# Side-chain replacements in a minibinder against a tRNA-binding domain

The target is the tRNA-binding domain of the phenylalanine–tRNA ligase beta subunit from Xylella fastidiosa.

Target sequence: GEALDLILVARIVNVVPHPESDLLQICQVDVAQDTLLQIVCGASNVRPGLVVPLALLGAKIGALTIKSTTLRGIESNGMLCSAKELGLDTEASGLMELPEDAPIGTPLA

Starting minibinder sequence: METRAERRERKFEEIVEDYRNILHEMDEEVAERVRELKRELREAEEGGGGDPEELRREIAALRKILNILDAFIFSVGEFAKELALILKELDQ

This is the structural model for those sequences.
Amino acid sequence: GEALDLILVARIVNVVPHPESDLLQICQVDVAQDTLLQIVCGASNVRPGLVVPLALLGAKIGALTIKSTTLRGIESNGMLCSAKELGLDTEASGLMELPEDAPIGTPLA
Amino acid sequence: METRAERRERKFEEIVEDYRNILHEMDEEVAERVRELKRELREAEEGGGGDPEELRREIAALRKILNILDAFIFSVGEFAKELALILKELDQ
């Protein structure tokens, strides 16, 4: 599909600090699949229950293709997105907060 | 046959990927140095050579550098999007 089909409505289920970072959080993220996705994120508004856009592996954000990465031994398998990263706002900071009742697991577009 | 706009986009994808790789490499190098200093600190605290207070200061400073690198890594998507917007202006 198109690159935007790889950006889904997702919910942060669990957040714990990255053991070797004062900034990064390890998030378990629900996309209405059988398993949670592990995403490392440094946004200031990360919290359990937040509904956000998630870019799956292979998604394109501007000139960036989302790949599985490892940050000091902790794997990250996607990217939680700001509105700026999605081209929906030029001045937003932090993760794009979606309505609590947004349909988890559906394409954002 | 690749158009001028397509070649420009591919070049900027390479720039974004290089930026990401450099940030990850720097992060890994600083983290390794912190691990080395923590080993030296343990040895100093056990009666080995070295100055524990100086080691603690250096570890604290490097952890602040890691926080900066982590913030840049988090911002790579915004960097990539800004570059894409600049490219779009060139193709008007």

All structures and outcomes here are computed predictions, and none has been checked by experiment.

## Trial 1

The first replacement is glycine in place of Ala80, which lies in the binder's second helix against target Ala63 and Leu64. The variant ranks lower than the starting design, which remains the baseline. It cannot be placed reliably on the target, so its contacts are unknown. Glycine probably costs both a small packing surface and some helix stability.

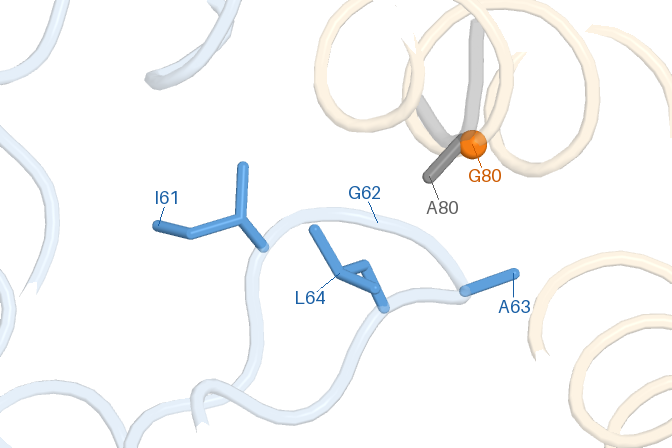
Glycine (orange) in place of binder Ala80 (gray), with target Ile61, Gly62, Ala63 and Leu64 (blue). The close-ups each come from a single predicted structure, whose polar contacts are dashed; the text counts only contacts that most of the models share.

## Trial 2

Phenylalanine goes in place of Asp70, a second-helix residue that hydrogen-bonds to target Ser21, touches Leu24 and forms a salt bridge with Arg72. The result is a far poorer predicted binder. No dependable model of the complex emerges, plausibly because a bulky nonpolar ring can supply neither polar interaction.

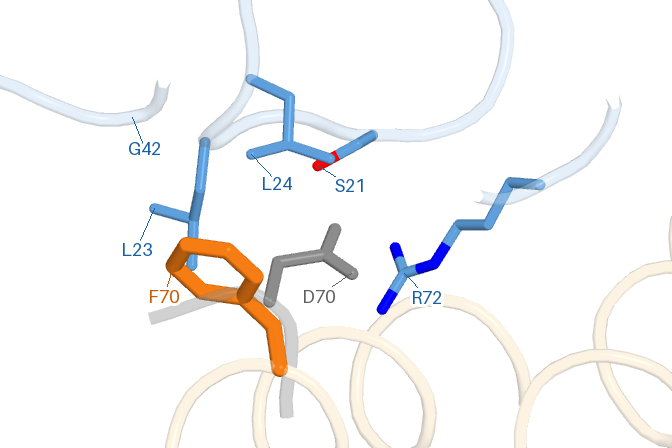
Phenylalanine in place of binder Asp70, with target Ser21, Leu24 and Arg72.

## Trial 3

Next comes methionine in place of Lys81, which rests against target Glu85 from the second helix. This variant ranks far higher and becomes the baseline. Met81 contacts target Gly62, Glu85, Leu86 and Gly87, although binder Glu78 loses a backbone hydrogen bond to target Glu85. A flexible, uncharged chain probably settles between the target's loop and helix more readily than lysine, whose charge is costly to bury.

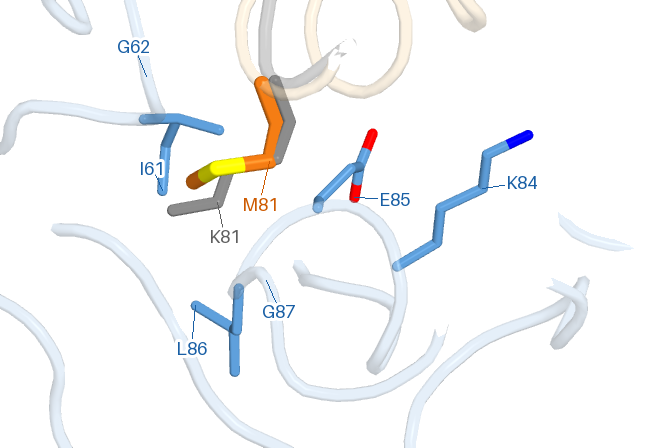
Methionine in place of binder Lys81, with target Gly62, Glu85, Leu86 and Gly87.

## Trial 4

The second helix receives proline in place of Gly77, which only grazes target Ile61, Leu64 and Glu85. The design is a better predicted binder, and Pro77 joins Met81 in the baseline.

The ring sits against target Leu64, Met79 and Glu85. Elsewhere, binder Asn67 gains contact with target Leu23, while binder Phe74 leaves target Cys41 and binder Glu78 moves away from the like-charged target Glu85. Proline often disturbs a helix, but here the added packing, and perhaps the eased repulsion, seem to outweigh that cost.

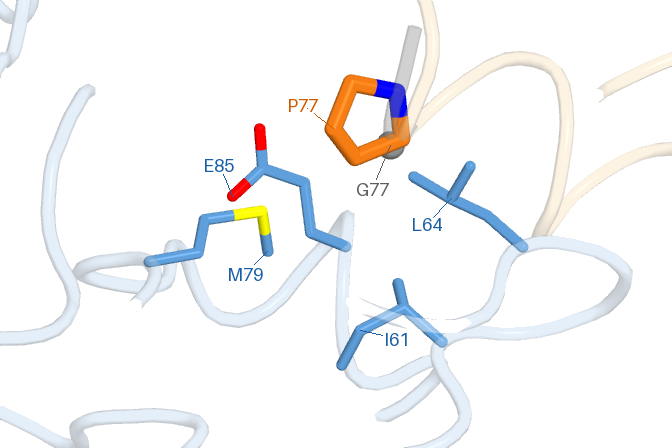
Proline in place of binder Gly77, with target Ile61, Leu64, Met79 and Glu85.

## Trial 5

This trial puts methionine in place of Ala80. In the baseline, the alanine touches target Ala63 and Leu64 and shares a backbone hydrogen bond with Ala63. The variant ranks lower. Met80 reaches the same partners and binder Glu9 now meets target Ala63, but binder Val16 loses target Leu64. The longer chain may crowd a closely fitted patch.

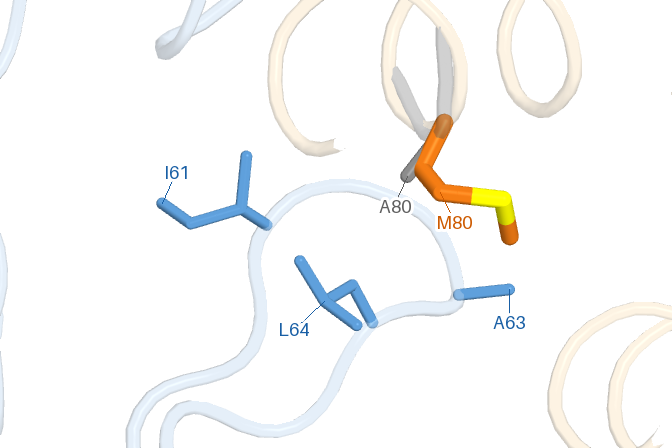
Methionine in place of binder Ala80, with target Ile61, Ala63 and Leu64.

## Trial 6

Two replacements come together: leucine in place of Phe12 and leucine in place of Glu78. Phe12, in the first helix, brushes target Ala63, while Glu78, in the second, forms a salt bridge with target Lys84. The ranking is about unchanged, and the baseline stays. Leu12 leans on Ala63, and Leu78 still touches Lys84 without pairing its charge. Either that bridge matters little or the new packing offsets its loss.

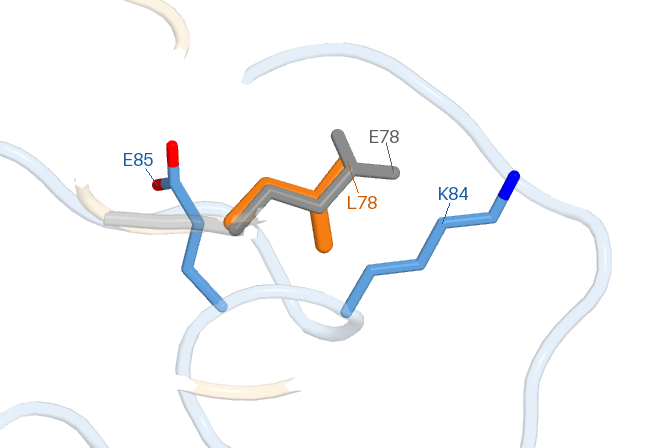
Leucine in place of binder Glu78, with target Lys84 and Glu85.

## Trial 7

Glutamate is tried in place of Ala80, the binder residue beside target Ala63 and Leu64. This makes a far poorer predicted binder. Glu80 touches both and hydrogen-bonds to the Leu64 backbone, but the backbone bond to Ala63 is gone. Binder Val16, Glu17 and Asn67 also lose target Leu64, Lys67 and Leu23, respectively. Accommodating a larger, charged group appears to disturb even distant parts of the interface.

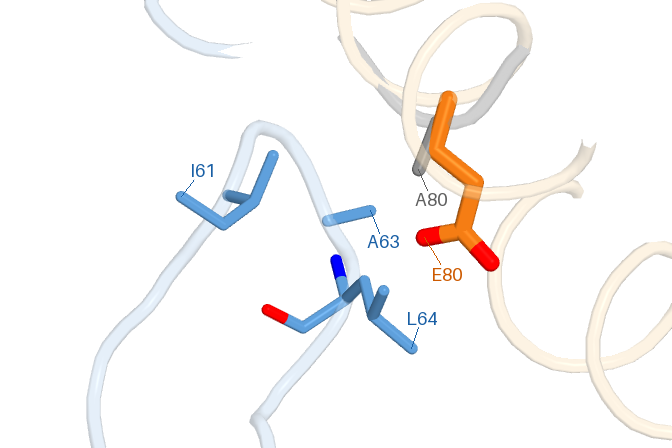
Glutamate in place of binder Ala80, with target Ile61, Ala63 and Leu64.

## Trial 8

The binder takes glutamine in place of Glu9, a first-helix residue with no steady partner, and aspartate in place of Ala84, which meets target Gly62 from the second helix. The pair ranks about level with the baseline and is not kept. Gln9 skims target Ala63, Asp84 stays on Gly62, and binder Glu13 loses its salt bridge to target Lys60. These contacts may be too peripheral to matter much.

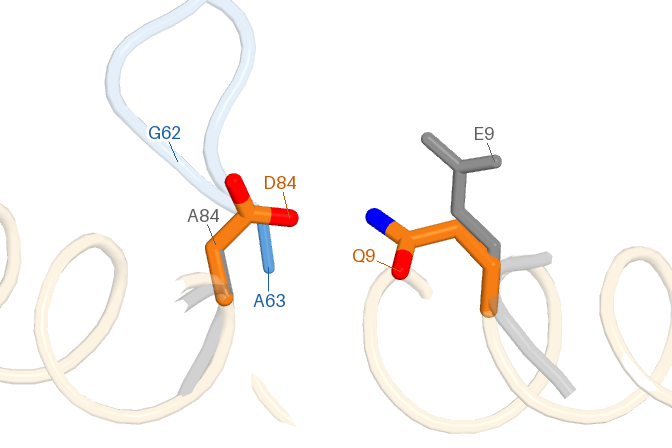
Aspartate in place of binder Ala84 and glutamine in place of Glu9, with target Gly62 and Ala63.

## Trial 9

Both replacements lie in the first helix: alanine in place of Phe12, which lightly touches target Ala63, and glycine in place of Ala31, which rests on target Arg72. Together they rank higher, and both enter the baseline.

Ala12 and Gly31 make only faint contact with those partners. However, binder Leu66 now meets target Arg72, and binder Phe74 regains target Cys41. Less bulk on the first helix may let the second seat better, though neither replacement can be credited alone.

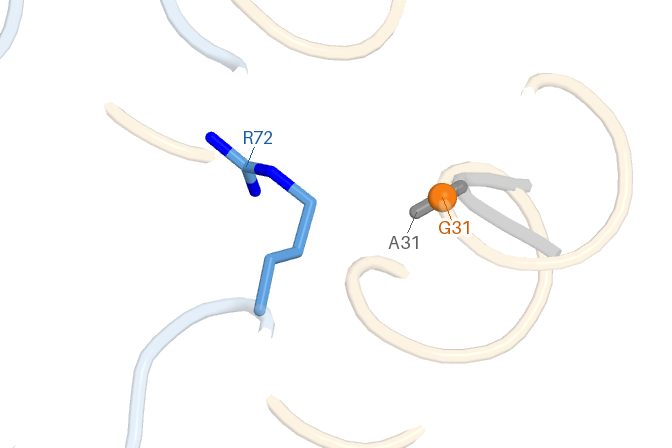
Glycine in place of binder Ala31, with target Arg72.

## Trial 10

Tryptophan goes in place of Pro77, whose ring contacts target Leu64, Met79 and Glu85. The variant is a poorer predicted binder. Trp77 keeps those partners and adds target Ile61, Thr65 and Ile66. Yet binder Val76 loses target Leu64, and binder Arg20 and Glu78 approach the like charges of target Lys67 and Glu85. The large ring probably gains its contacts at the expense of the surrounding fit.

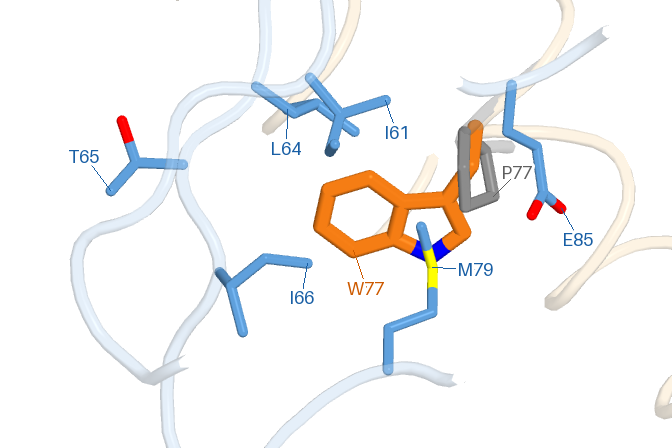
Tryptophan in place of binder Pro77, with target Ile61, Leu64, Thr65, Ile66, Met79 and Glu85.

## Trial 11

The second helix takes lysine in place of Arg63, which forms a salt bridge with target Asp22, and valine in place of Leu66, which touches target Arg72. The ranking hardly moves, so the baseline stands. Lys63 has no steady partner, Val66 stays against Arg72, and binder Glu28 also reaches that arginine. The bridge to Asp22 seems dispensable in this setting.

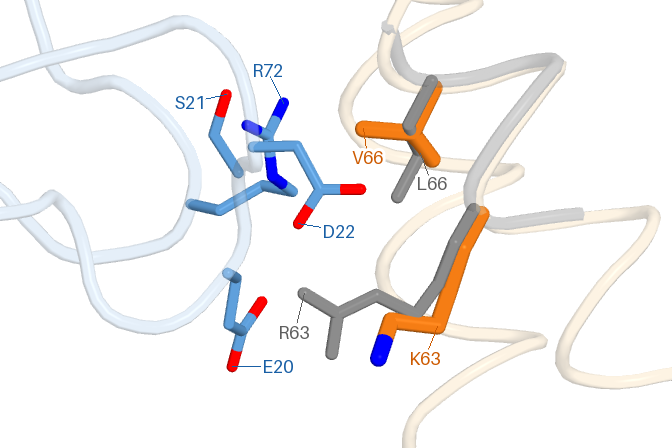
Valine in place of binder Leu66 and lysine in place of Arg63, with target Glu20, Ser21, Asp22 and Arg72.

## Trial 12

Here valine stands in place of Ala84, next to target Gly62. Predicted binding is much the same, and alanine stays. Val84 touches target Ala63 as well as Gly62, but the added contact apparently contributes little.

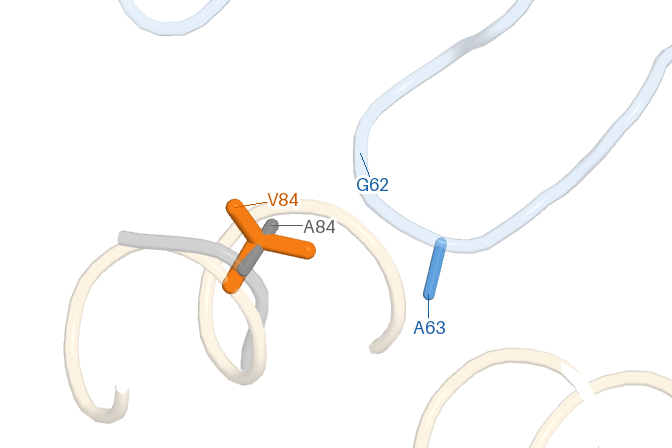
Valine in place of binder Ala84, with target Gly62 and Ala63.

## Trial 13

Proline in place of Glu28 is combined with leucine in place of Asp70. Glu28 grazes target Arg72 from the first helix, while Asp70 engages target Ser21, Leu24 and Arg72. The design ranks far lower, and its position on the target is uncertain. Proline may disrupt the helix, so the cause cannot be isolated. Still, as in trial 2, losing the aspartate's hydrogen bond and salt bridge is a likely contributor.

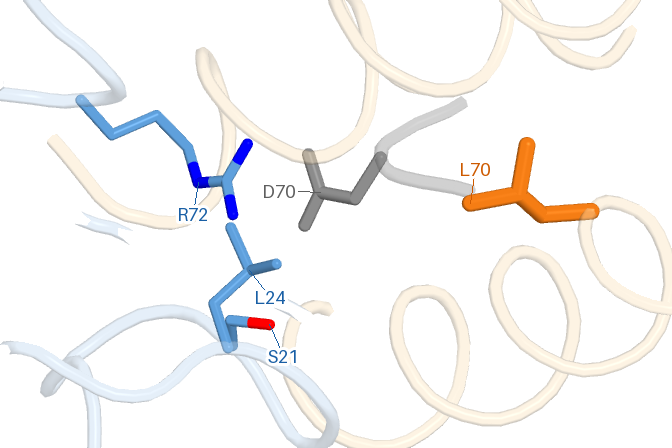
Leucine in place of binder Asp70, with the variant overlaid on the baseline's pose beside target Ser21, Leu24 and Arg72.

## Trial 14

The first helix receives glutamine in place of Arg20, which just reaches target Leu64 and Thr69. The variant ranks alongside the baseline and is not carried forward. Gln20 brushes Leu64, while binder Val76 loses contact with that leucine. Neither the arginine nor this valine contact appears decisive.

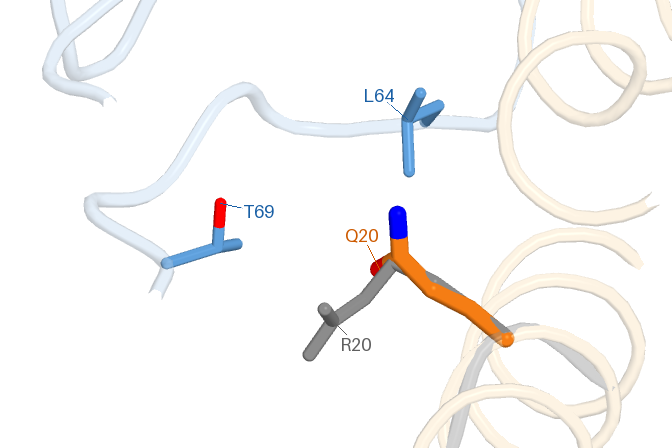
Glutamine in place of binder Arg20, with target Leu64 and Thr69.

## Trial 15

This trial pairs tryptophan in place of Glu17 with histidine in place of Met81. Glu17, in the first helix, forms a salt bridge with target Lys67, and Met81 nestles among target Ile61, Gly62, Glu85, Leu86 and Gly87. A poorer predicted binder results.

Trp17 lies against target Leu64 and Lys67, but His81 makes only glancing contacts. Among other shifts, binder Glu13 and His24 gain hydrogen bonds to target Thr65 and Thr70, while binder His24 and Val76 lose target Leu71 and Leu64. Losing methionine's packing is a likely cause, though the missing salt bridge may contribute.

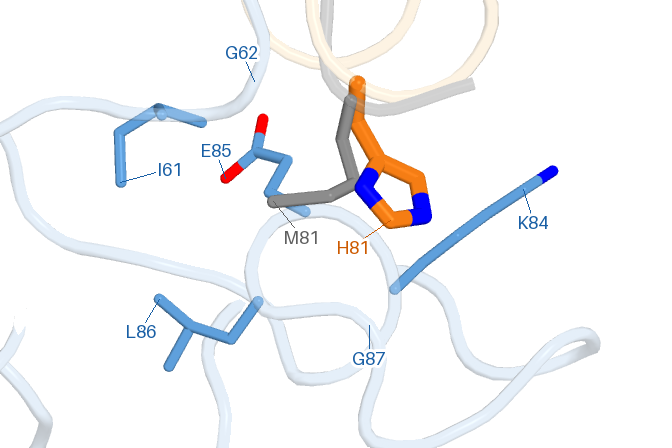
Histidine in place of binder Met81, with target Ile61, Gly62, Glu85, Leu86 and Gly87.

## Trial 16

Proline goes in place of Ala80, which touches target Ala63 and Leu64 and bonds to the Ala63 backbone. The variant ranks far lower. Pro80 retains these interactions and binder Arg20 gains target Leu64, but binder Met81 loses target Gly62 and Leu86, and binder Glu13 loses target Ala63. Another proline one turn from Pro77 may distort the helix and unseat the methionine.

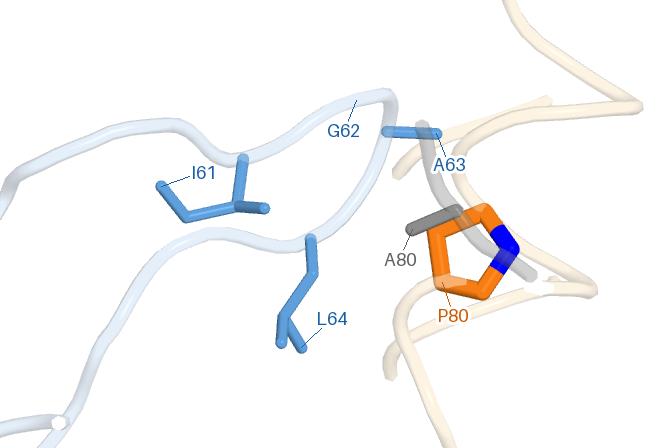
Proline in place of binder Ala80, with target Ile61, Gly62, Ala63 and Leu64.

## Trial 17

The replacement is arginine in place of Val16, a first-helix residue resting on target Ala63 and Leu64. The design is a far poorer predicted binder. Arg16 scarcely reaches Ala63, and binder Glu13 and Ala80 both lose that partner, along with Ala80's backbone hydrogen bond. A long, charged chain probably cannot fit this nonpolar patch without displacing the target loop.

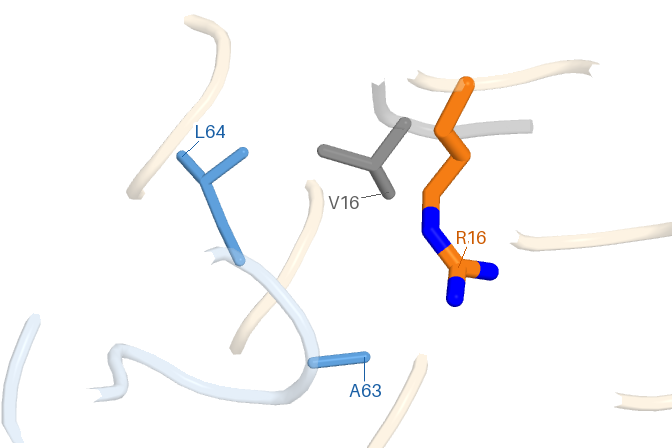
Arginine in place of binder Val16, with target Ala63 and Leu64.

## Trial 18

Histidine is tried in place of Ala84, whose partner is target Gly62. There is no real change in rank, and the baseline is retained. His84 keeps the same contact. Together with the aspartate and valine variants, this suggests a position with room for varied side chains.

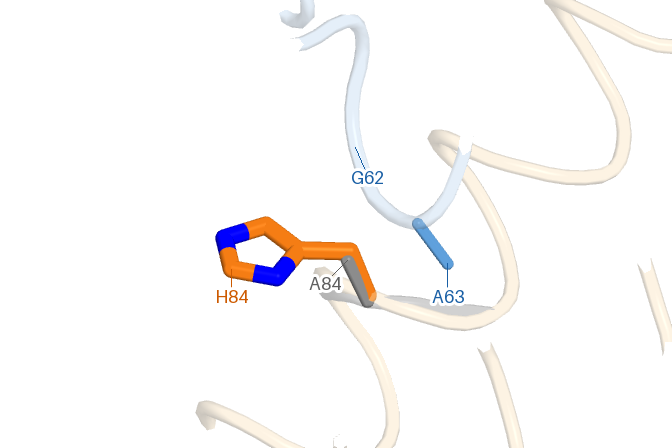
Histidine in place of binder Ala84, with target Gly62 and Ala63.

## Trial 19

The binder takes tryptophan in place of Val16, which contacts target Ala63 and Leu64. This ranks lower than the baseline. Trp16 only skims both residues, and binder Ala80 loses its packing and backbone bond there, although binder Arg20 gains target Leu64 and a hydrogen bond to the Thr65 backbone. Since both arginine and tryptophan separate Ala80 from the loop's Ala63, size is probably their shared problem.

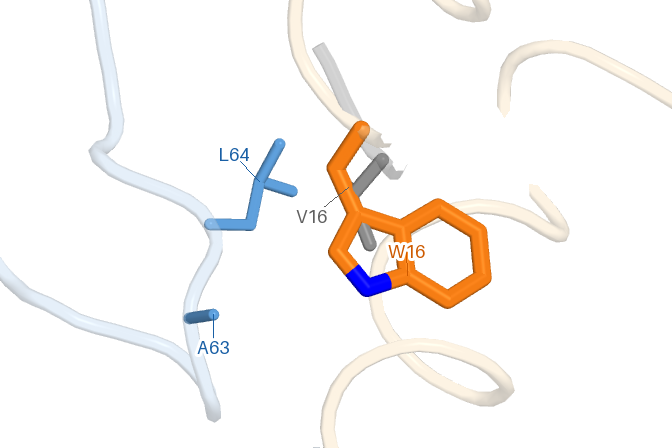
Tryptophan in place of binder Val16, with target Ala63 and Leu64.

## The resulting design and what the target favors

The best design overall is the baseline from trial 9, a far better predicted binder than the start, with a confidently modelled interface. It carries alanine in place of Phe12, glycine in place of Ala31, proline in place of Gly77 and methionine in place of Lys81.

Final sequence: METRAERRERKAEEIVEDYRNILHEMDEEVGERVRELKRELREAEEGGGGDPEELRREIAALRKILNILDAFIFSVPEFAMELALILKELDQ

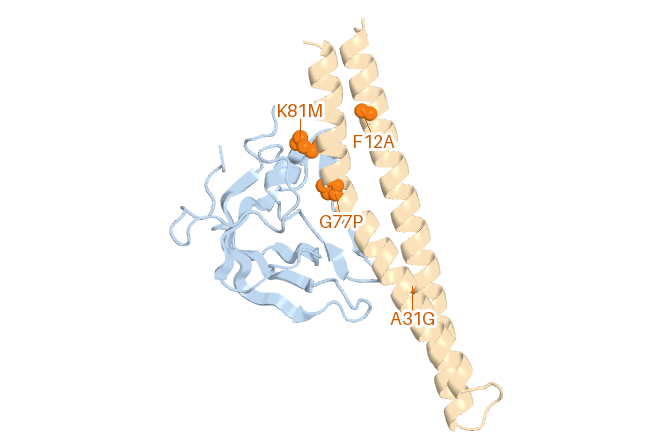
The final complex, with the target in pale blue, the binder in pale orange and side chains that differ from the start as orange spheres.

The predictions favor a close nonpolar fit around target residues Ile61 to Leu64 and the neighbouring helix at Glu85. On the binder, this means flexible methionine at 81, compact proline at 77, alanine at 80 and a modest side chain such as valine at 16. They also favor keeping binder Asp70, whose carboxylate engages target Ser21 and Arg72. Small residues at binder positions 12 and 31 help as a pair. Position 84 is permissive, and the replacements tried at 9, 20, 63, 66 and 78, mostly in pairs, make little difference.

The predictions disfavor bulk at binder positions 16 and 77, nonpolar replacements for Asp70, and every alternative tried for Ala80. Extra contacts tend to be favored only when they leave the close fit against target Ala63 and Leu64 intact.